# Editing an antibody Fv against a Flavobacteriaceae T9SS type A sorting domain-containing protein

Target sequence: MKILYLTAFLLVSLWSYGQEKPTAETGPSQEIPNFKLYPNPAYSDVVYITSDYNDTKIITVYDVLGEVVLRDRISTNSLNISRLVPGVYVLQVKERHKSMTRKLVVK

Starting Fv, with heavy (HC) and light (LC) chains each numbered sequentially: VH: EVQLQQSGAELVRPGALVKLSCKASGFSIYDYFIHWVKQRPEQGLELIGWILPLFGMIIYDPKFQDKASITADTSSNTAYLQLSSLTSEDTAVYYCARADDDDFSYWGQGTTLTVSS VL: DIKMTQSPSSMSASLGESVTITCKASRDIGKGISWYQQKPWKSPKTLIYYGSEVADGVPSRFSGSGSGQDYSLTISSLESDDTATYYCLQQFNRYSTFGSGTKLELK

This is the structural model for those sequences.
Amino acid sequence: MKILYLTAFLLVSLWSYGQEKPTAETGPSQEIPNFKLYPNPAYSDVVYITSDYNDTKIITVYDVLGEVVLRDRISTNSLNISRLVPGVYVLQVKERHKSMTRKLVVK
Amino acid sequence: EVQLQQSGAELVRPGALVKLSCKASGFSIYDYFIHWVKQRPEQGLELIGWILPLFGMIIYDPKFQDKASITADTSSNTAYLQLSSLTSEDTAVYYCARADDDDFSYWGQGTTLTVSS
Amino acid sequence: DIKMTQSPSSMSASLGESVTITCKASRDIGKGISWYQQKPWKSPKTLIYYGSEVADGVPSRFSGSGSGQDYSLTISSLESDDTATYYCLQQFNRYSTFGSGTKLELK
């Protein structure tokens, strides 16, 4: 216990410095630029998905058991989540052949 | 660029155990679905299962529930498929693939497994 | 358990012809279908996903259509490079299921 904290530089800030996965190799082609999903947690029937492109998006939402609970193709930045019950979900977005995965919390 | 580099061909005896690897580059496997797919000669493609490390989710097709074990090591950015109690029915090419929504855009080169007495 | 019945199992066609490969699902799978091309000794390549979305770098002569339980891949203006095996895949649930494949040969 003590050795783990001490060898990990004692403070959360030093710990956080070493925990981020390298993303240098993903920069050229795979991530959707300036991707945002909000609000998260979601309290209403709509969330917004924005990017530098703001283009047509394919959306797939999975529950914690791995079942697909929502598929949608949106040409605006709004996603209707009214069919989702409160819970935690995996949201995957594809836009201009790039993709992002996010945790979505519905309240 | 996104790549999935799979381990080399394996020749094993019946009843043995083998562990195949799939090393990703250009993305972190933590955030993506990695699927394992079996292709026997003249049998086509079969999903074995998939892993999403972000939630610790691992799903197996029922046919492979007692045959396969899928794991991932995010520190080495590598997914694994372990196959046990090998028989001649397990002789196949095994692929790993990253799925983006309904698009299996990135496939490894495949690993040939031969189970021979 | 969703079964995908793909037909035909093989076919021959001439350059410039149009061909259609079909898949029938054992239940309604909505937009949860994709199509793959596999050449000998190579990994599969995505042609179509989300029912009818054309994948990056895939020529427009490939098109996907269908709904409910009946789906098809159409290849117009066949080229010699189209000699391959084609698979449908349902991704409606967490246990994705491939069709049995269609081997296409050019005369």

None of these binders has been made or assayed, and all structures and binding outcomes are computed.

## 1. HC D100T

The HC D100T variant shows reduced predicted binding. In CDR-H3, Asp100 rests against target Ser99 and hydrogen-bonds to it. Threonine keeps the contact without the bond, and HC Tyr32 loses its bond to that serine's backbone. The carboxylate probably helps organize this polar cluster, so Asp100 stays.

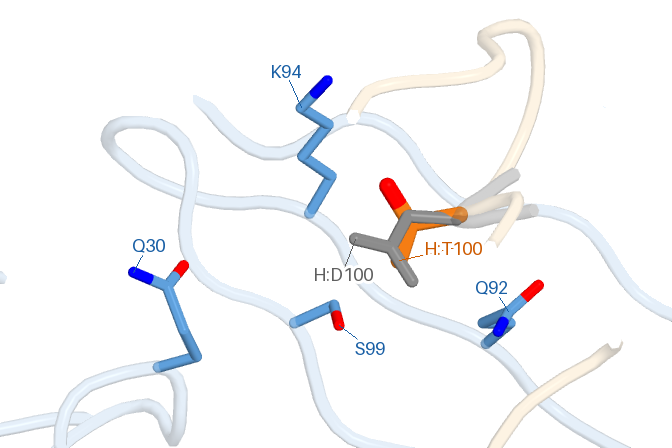
HC D100T near target Gln92, Lys94 and Ser99, with the old side chain gray, the new one orange and target residues blue. In every panel, a dashed line is a polar contact in that particular model; the text goes by what most predictions agree on, which may be fewer bonds.

## 2. LC G32I

The binder bearing LC G32I is predicted to underperform the starting design by a wide margin. Gly32 in CDR-L1 only grazes target Arg71. Isoleucine presses against it, but HC Arg98 and Asp100 lose interactions with target Ser99. The branched side chain may push the partners out of register, and glycine is kept.

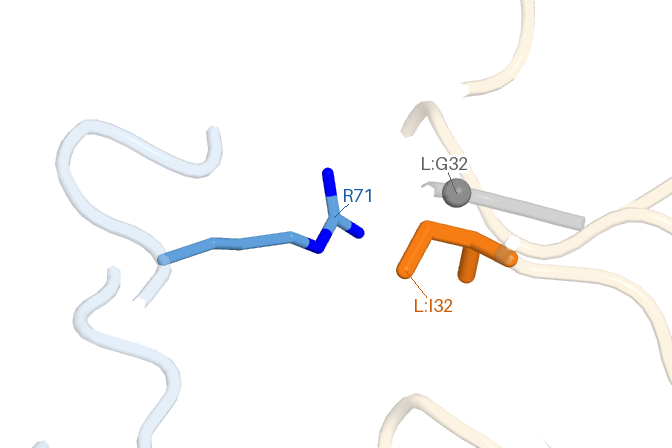
LC G32I beside target Arg71.

## 3. HC F55M

When HC F55M is introduced, the modelled complex is tighter. Phe55 in CDR-H2 lies on target strand residues Val88, Tyr89, Val90 and Lys103. Methionine keeps all but Tyr89, and nearby HC Met57 gains contact with target Val64. A flexible hydrophobic chain may fit this largely nonpolar patch better than a rigid ring. This mutant becomes the current lead.

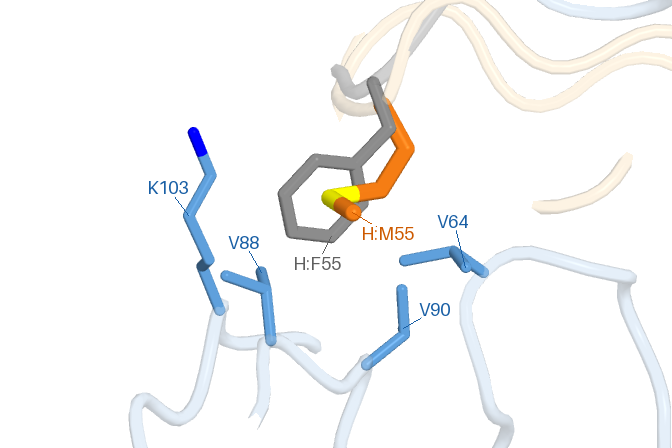
HC F55M near target Val64, Val88, Val90 and Lys103, with the old binder overlaid on the new pose.

## 4. HC F33W

HC F33W is evaluated next, and is predicted to bind far more weakly than the current lead. Phe33 in CDR-H1 nestles against target Tyr62, Val90 and Gln92, whereas tryptophan keeps only Tyr62. The larger ring probably cannot settle into the same space, so phenylalanine remains.

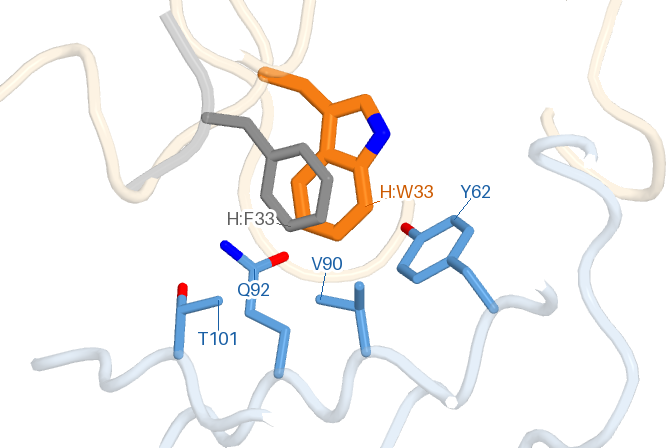
HC F33W with target Tyr62, Val90, Gln92 and Thr101.

## 5. HC D100Y

With HC D100Y installed, the binder is expected to be greatly inferior. Tyrosine leaves target Ser99 to lie along target Gln92, Val93 and Lys94, bonding to the Lys94 backbone. HC Arg98 also loses Ser99, and HC Asp101 loses interactions with Gln92 and Lys94. As with threonine, giving up the aspartate's bond seems costly, and the ring may also displace its neighbors. Asp100 is retained.

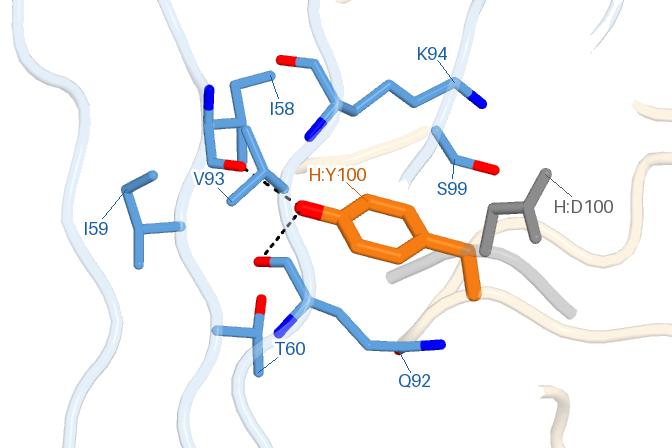
HC D100Y with target Thr60, Gln92, Val93, Lys94 and Ser99.

## 6. HC Y106Q

The HC Y106Q variant shows essentially unchanged predicted binding. Tyr106, at the end of CDR-H3, hydrogen-bonds to target Gln30, while glutamine finds no stable partner. Either that bond matters little or a new salt bridge from HC Asp100 to target Lys94 offsets it. The current lead stands.

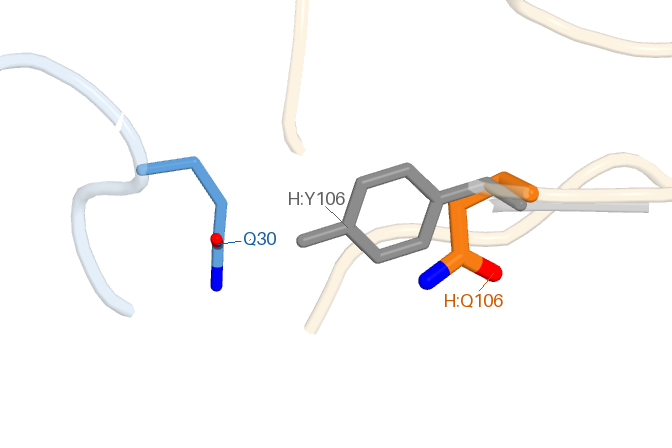
HC Y106Q near target Gln30.

## 7. HC S28L

The binder bearing HC S28L is predicted to perform like the current lead. Ser28 in CDR-H1 just brushes target Lys21, and leucine leans on target Thr26 instead. Contact with this polar loop apparently adds little, and the edit is set aside.

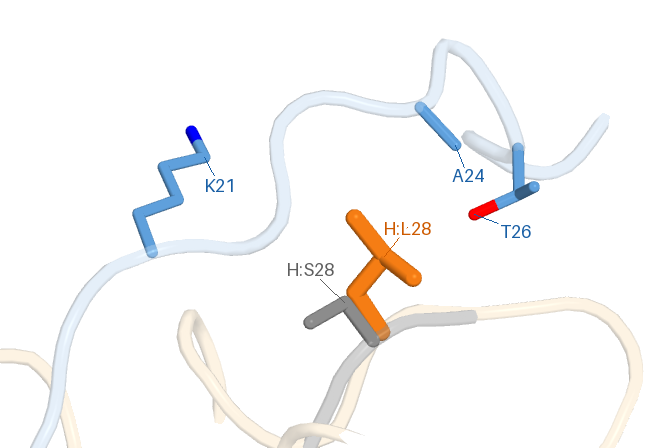
HC S28L near target Lys21, Ala24 and Thr26.

## 8. HC D102Y

When HC D102Y is introduced, the modelled complex is weaker. Asp102 in CDR-H3 forms a salt bridge with target Arg71. Tyrosine lies against the arginine and hydrogen-bonds to it, but LC Tyr50 loses its hold on target Arg71 and Arg73. In this setting, a neutral ring seems a poor trade for the charge pair, so aspartate stays.

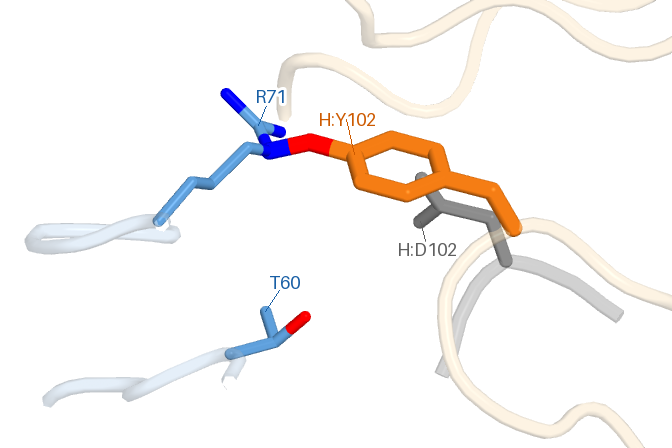
HC D102Y with target Thr60 and Arg71.

## 9. HC Y32R

On evaluation, HC Y32R is predicted to bind more strongly than the current lead. Tyr32 in CDR-H1 hydrogen-bonds to the backbone of target Ser99, and so does arginine, while some packing by HC Met57 and Asp101 disappears. The contacts do not explain the gain, although arginine is generally a good donor to backbone carbonyls. The current lead now carries HC F55M and Y32R.

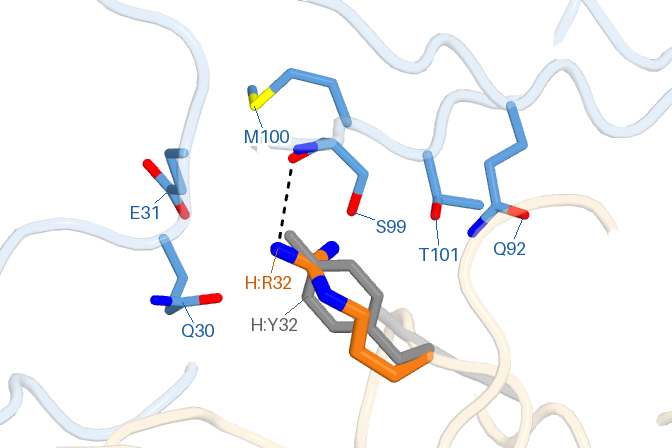
HC Y32R with target Gln30, Glu31, Ser99 and Thr101.

## 10. LC R94K

With LC R94K installed, the binder is expected to be about equivalent. Arg94 in CDR-L3 bonds to the backbone of target Leu65, lies across Gly66 and Glu67 in the same loop, and forms a salt bridge with Glu67. Lysine reproduces all of this, suggesting that either long, positive side chain serves. Arginine is kept.

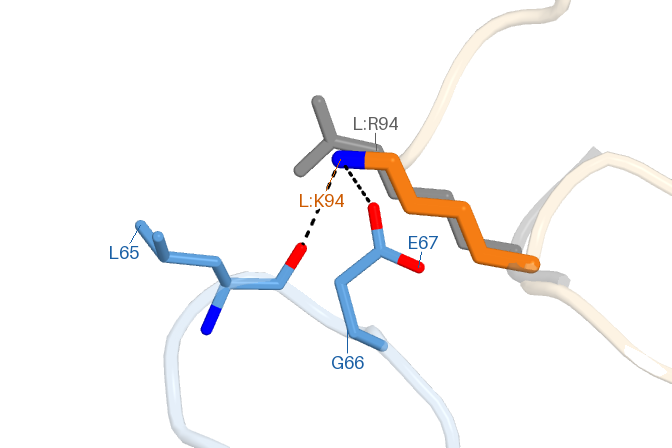
LC R94K against target Leu65, Gly66 and Glu67.

## 11. HC G26P

The HC G26P variant shows no clear change in predicted binding. Gly26 in CDR-H1 skims target Gln30, and proline makes no lasting contact. Stiffening this edge of the loop appears to offer little, so the edit is not adopted.

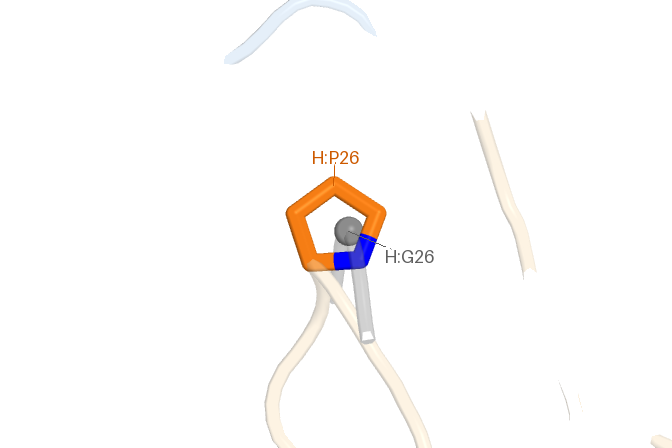
HC G26P, with the old binder overlaid on the new pose and no target residue close enough to draw.

## 12. HC D102Y

The binder bearing HC D102Y, now alongside HC Arg32, is predicted to match the current lead. Here Asp102 hardly reaches target Arg71, and tyrosine rests against it. Unlike in mutant 8, there is no salt bridge to sacrifice, which may explain why the same edit is now neutral. Aspartate remains.

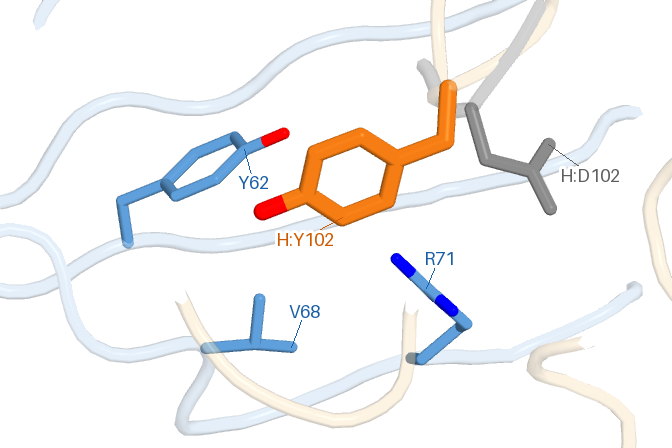
HC D102Y near target Tyr62, Val68 and Arg71.

## 13. HC L52H

When HC L52H is introduced, the modelled complex is much weaker. Leu52 in CDR-H2 sits on target Val90, whereas histidine loses it and only grazes target Thr101. New hydrogen bonds from CDR-H3 do not compensate. A polar ring probably suits the valine's hydrophobic surface poorly, so leucine stays.

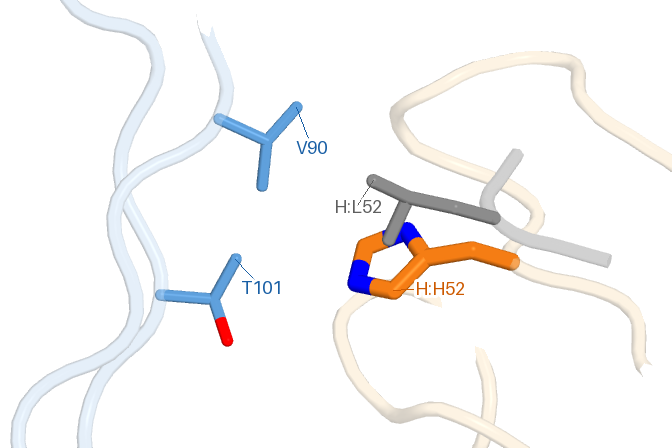
HC L52H with target Val90 and Thr101.

## 14. LC F92V

LC F92V is evaluated next, and is predicted to bind about as strongly as the current lead. Phe92 in CDR-L3 makes glancing contact with target Val68, and valine is similarly marginal near target Glu67, Val68 and Arg71. The ring seems to contribute little, but removing it brings no benefit, and it is kept.

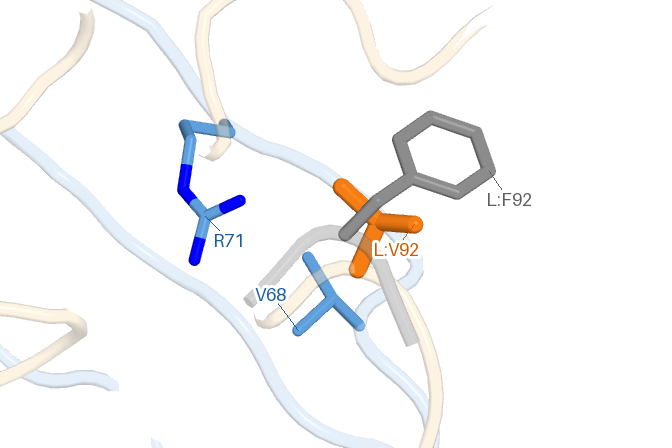
LC F92V near target Val68 and Arg71.

## 15. HC S28T

With HC S28T installed, the binder is expected to be on a par with the current lead. Ser28 now has no persistent target contact, while threonine meets target Thr26, as leucine does in mutant 7. Again the added contact appears to count for little, and serine remains.

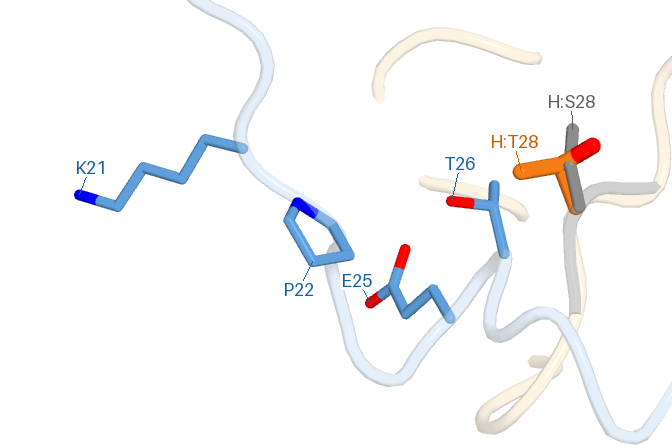
HC S28T near target Lys21, Pro22, Glu25 and Thr26.

## 16. HC D103Y

The HC D103Y variant shows reduced predicted binding. Asp103 in CDR-H3 forms a salt bridge with target Lys94. Tyrosine offers a hydrogen bond and packing instead, with no other contacts changing. The lysine seems to prefer a negatively charged partner, so Asp103 is retained.

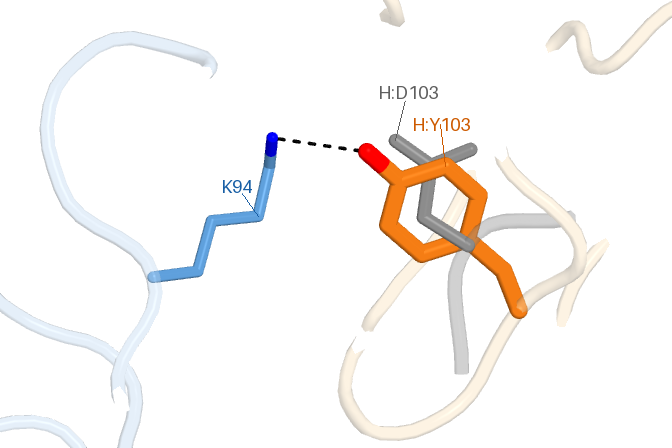
HC D103Y beside target Lys94.

## 17. LC Q91A

The binder bearing LC Q91A is predicted to outperform the current lead. Gln91 in CDR-L3 bonds to target Arg71 through its own backbone, and alanine preserves that bond. Elsewhere, HC Phe27 and Ser28 gain backbone-to-backbone bonds with target Glu25, and HC Asp101 settles against target Thr60. Trimming the side chain may let the Fv seat better, though the link to these changes is uncertain. The edit is kept.

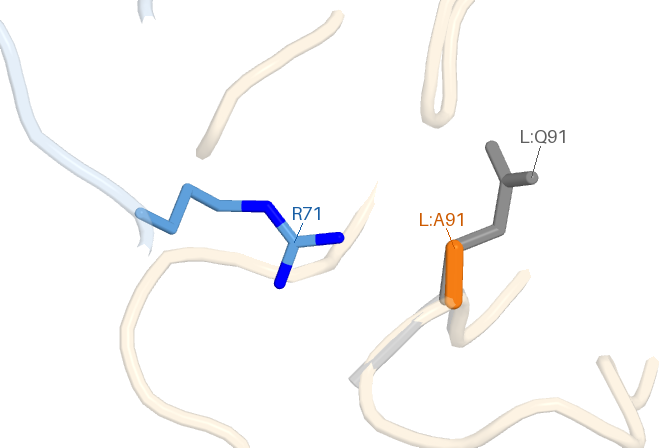
LC Q91A beside target Arg71.

## The final design

The best design combines HC F55M, HC Y32R and LC Q91A. It is predicted to bind far better than the starting Fv, with a confidently modelled interface.

Final sequence: VH: EVQLQQSGAELVRPGALVKLSCKASGFSIYDRFIHWVKQRPEQGLELIGWILPLMGMIIYDPKFQDKASITADTSSNTAYLQLSSLTSEDTAVYYCARADDDDFSYWGQGTTLTVSS VL: DIKMTQSPSSMSASLGESVTITCKASRDIGKGISWYQQKPWKSPKTLIYYGSEVADGVPSRFSGSGSGQDYSLTISSLESDDTATYYCLQAFNRYSTFGSGTKLELK

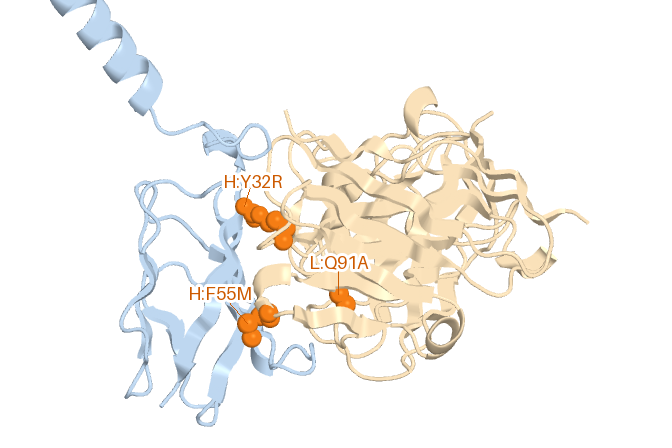
The final complex, with the target pale blue, the binder pale orange and the side chains changed from the start as orange spheres.

## What this target wants from a binder

Around target Tyr62, Val90 and Lys103, the predictions favor well-fitted hydrophobic side chains: HC Phe33, Leu52 and Met55. A larger ring at HC 33 or a polar one at HC 52 carries a heavy predicted penalty.

At the target's polar and basic residues, they favor aspartates in CDR-H3, with HC Asp100 bonding to target Ser99 and HC Asp103 pairing with target Lys94. HC Asp102 appears to matter when it bridges to target Arg71, a role held in the final model by the untested HC Asp101. Positive side chains suit HC 32, where arginine bonds to the backbone of target Gln30 and Ser99, and LC 94, where arginine or lysine meets target Glu67.

Near target Arg71, the predictions favor small residues at LC 32 and 91, while the edits tried at HC 26, 28 and 106 and LC 92 make little difference. Above all, they argue against adding bulk at the expense of an existing salt bridge, hydrogen-bond network or close hydrophobic fit.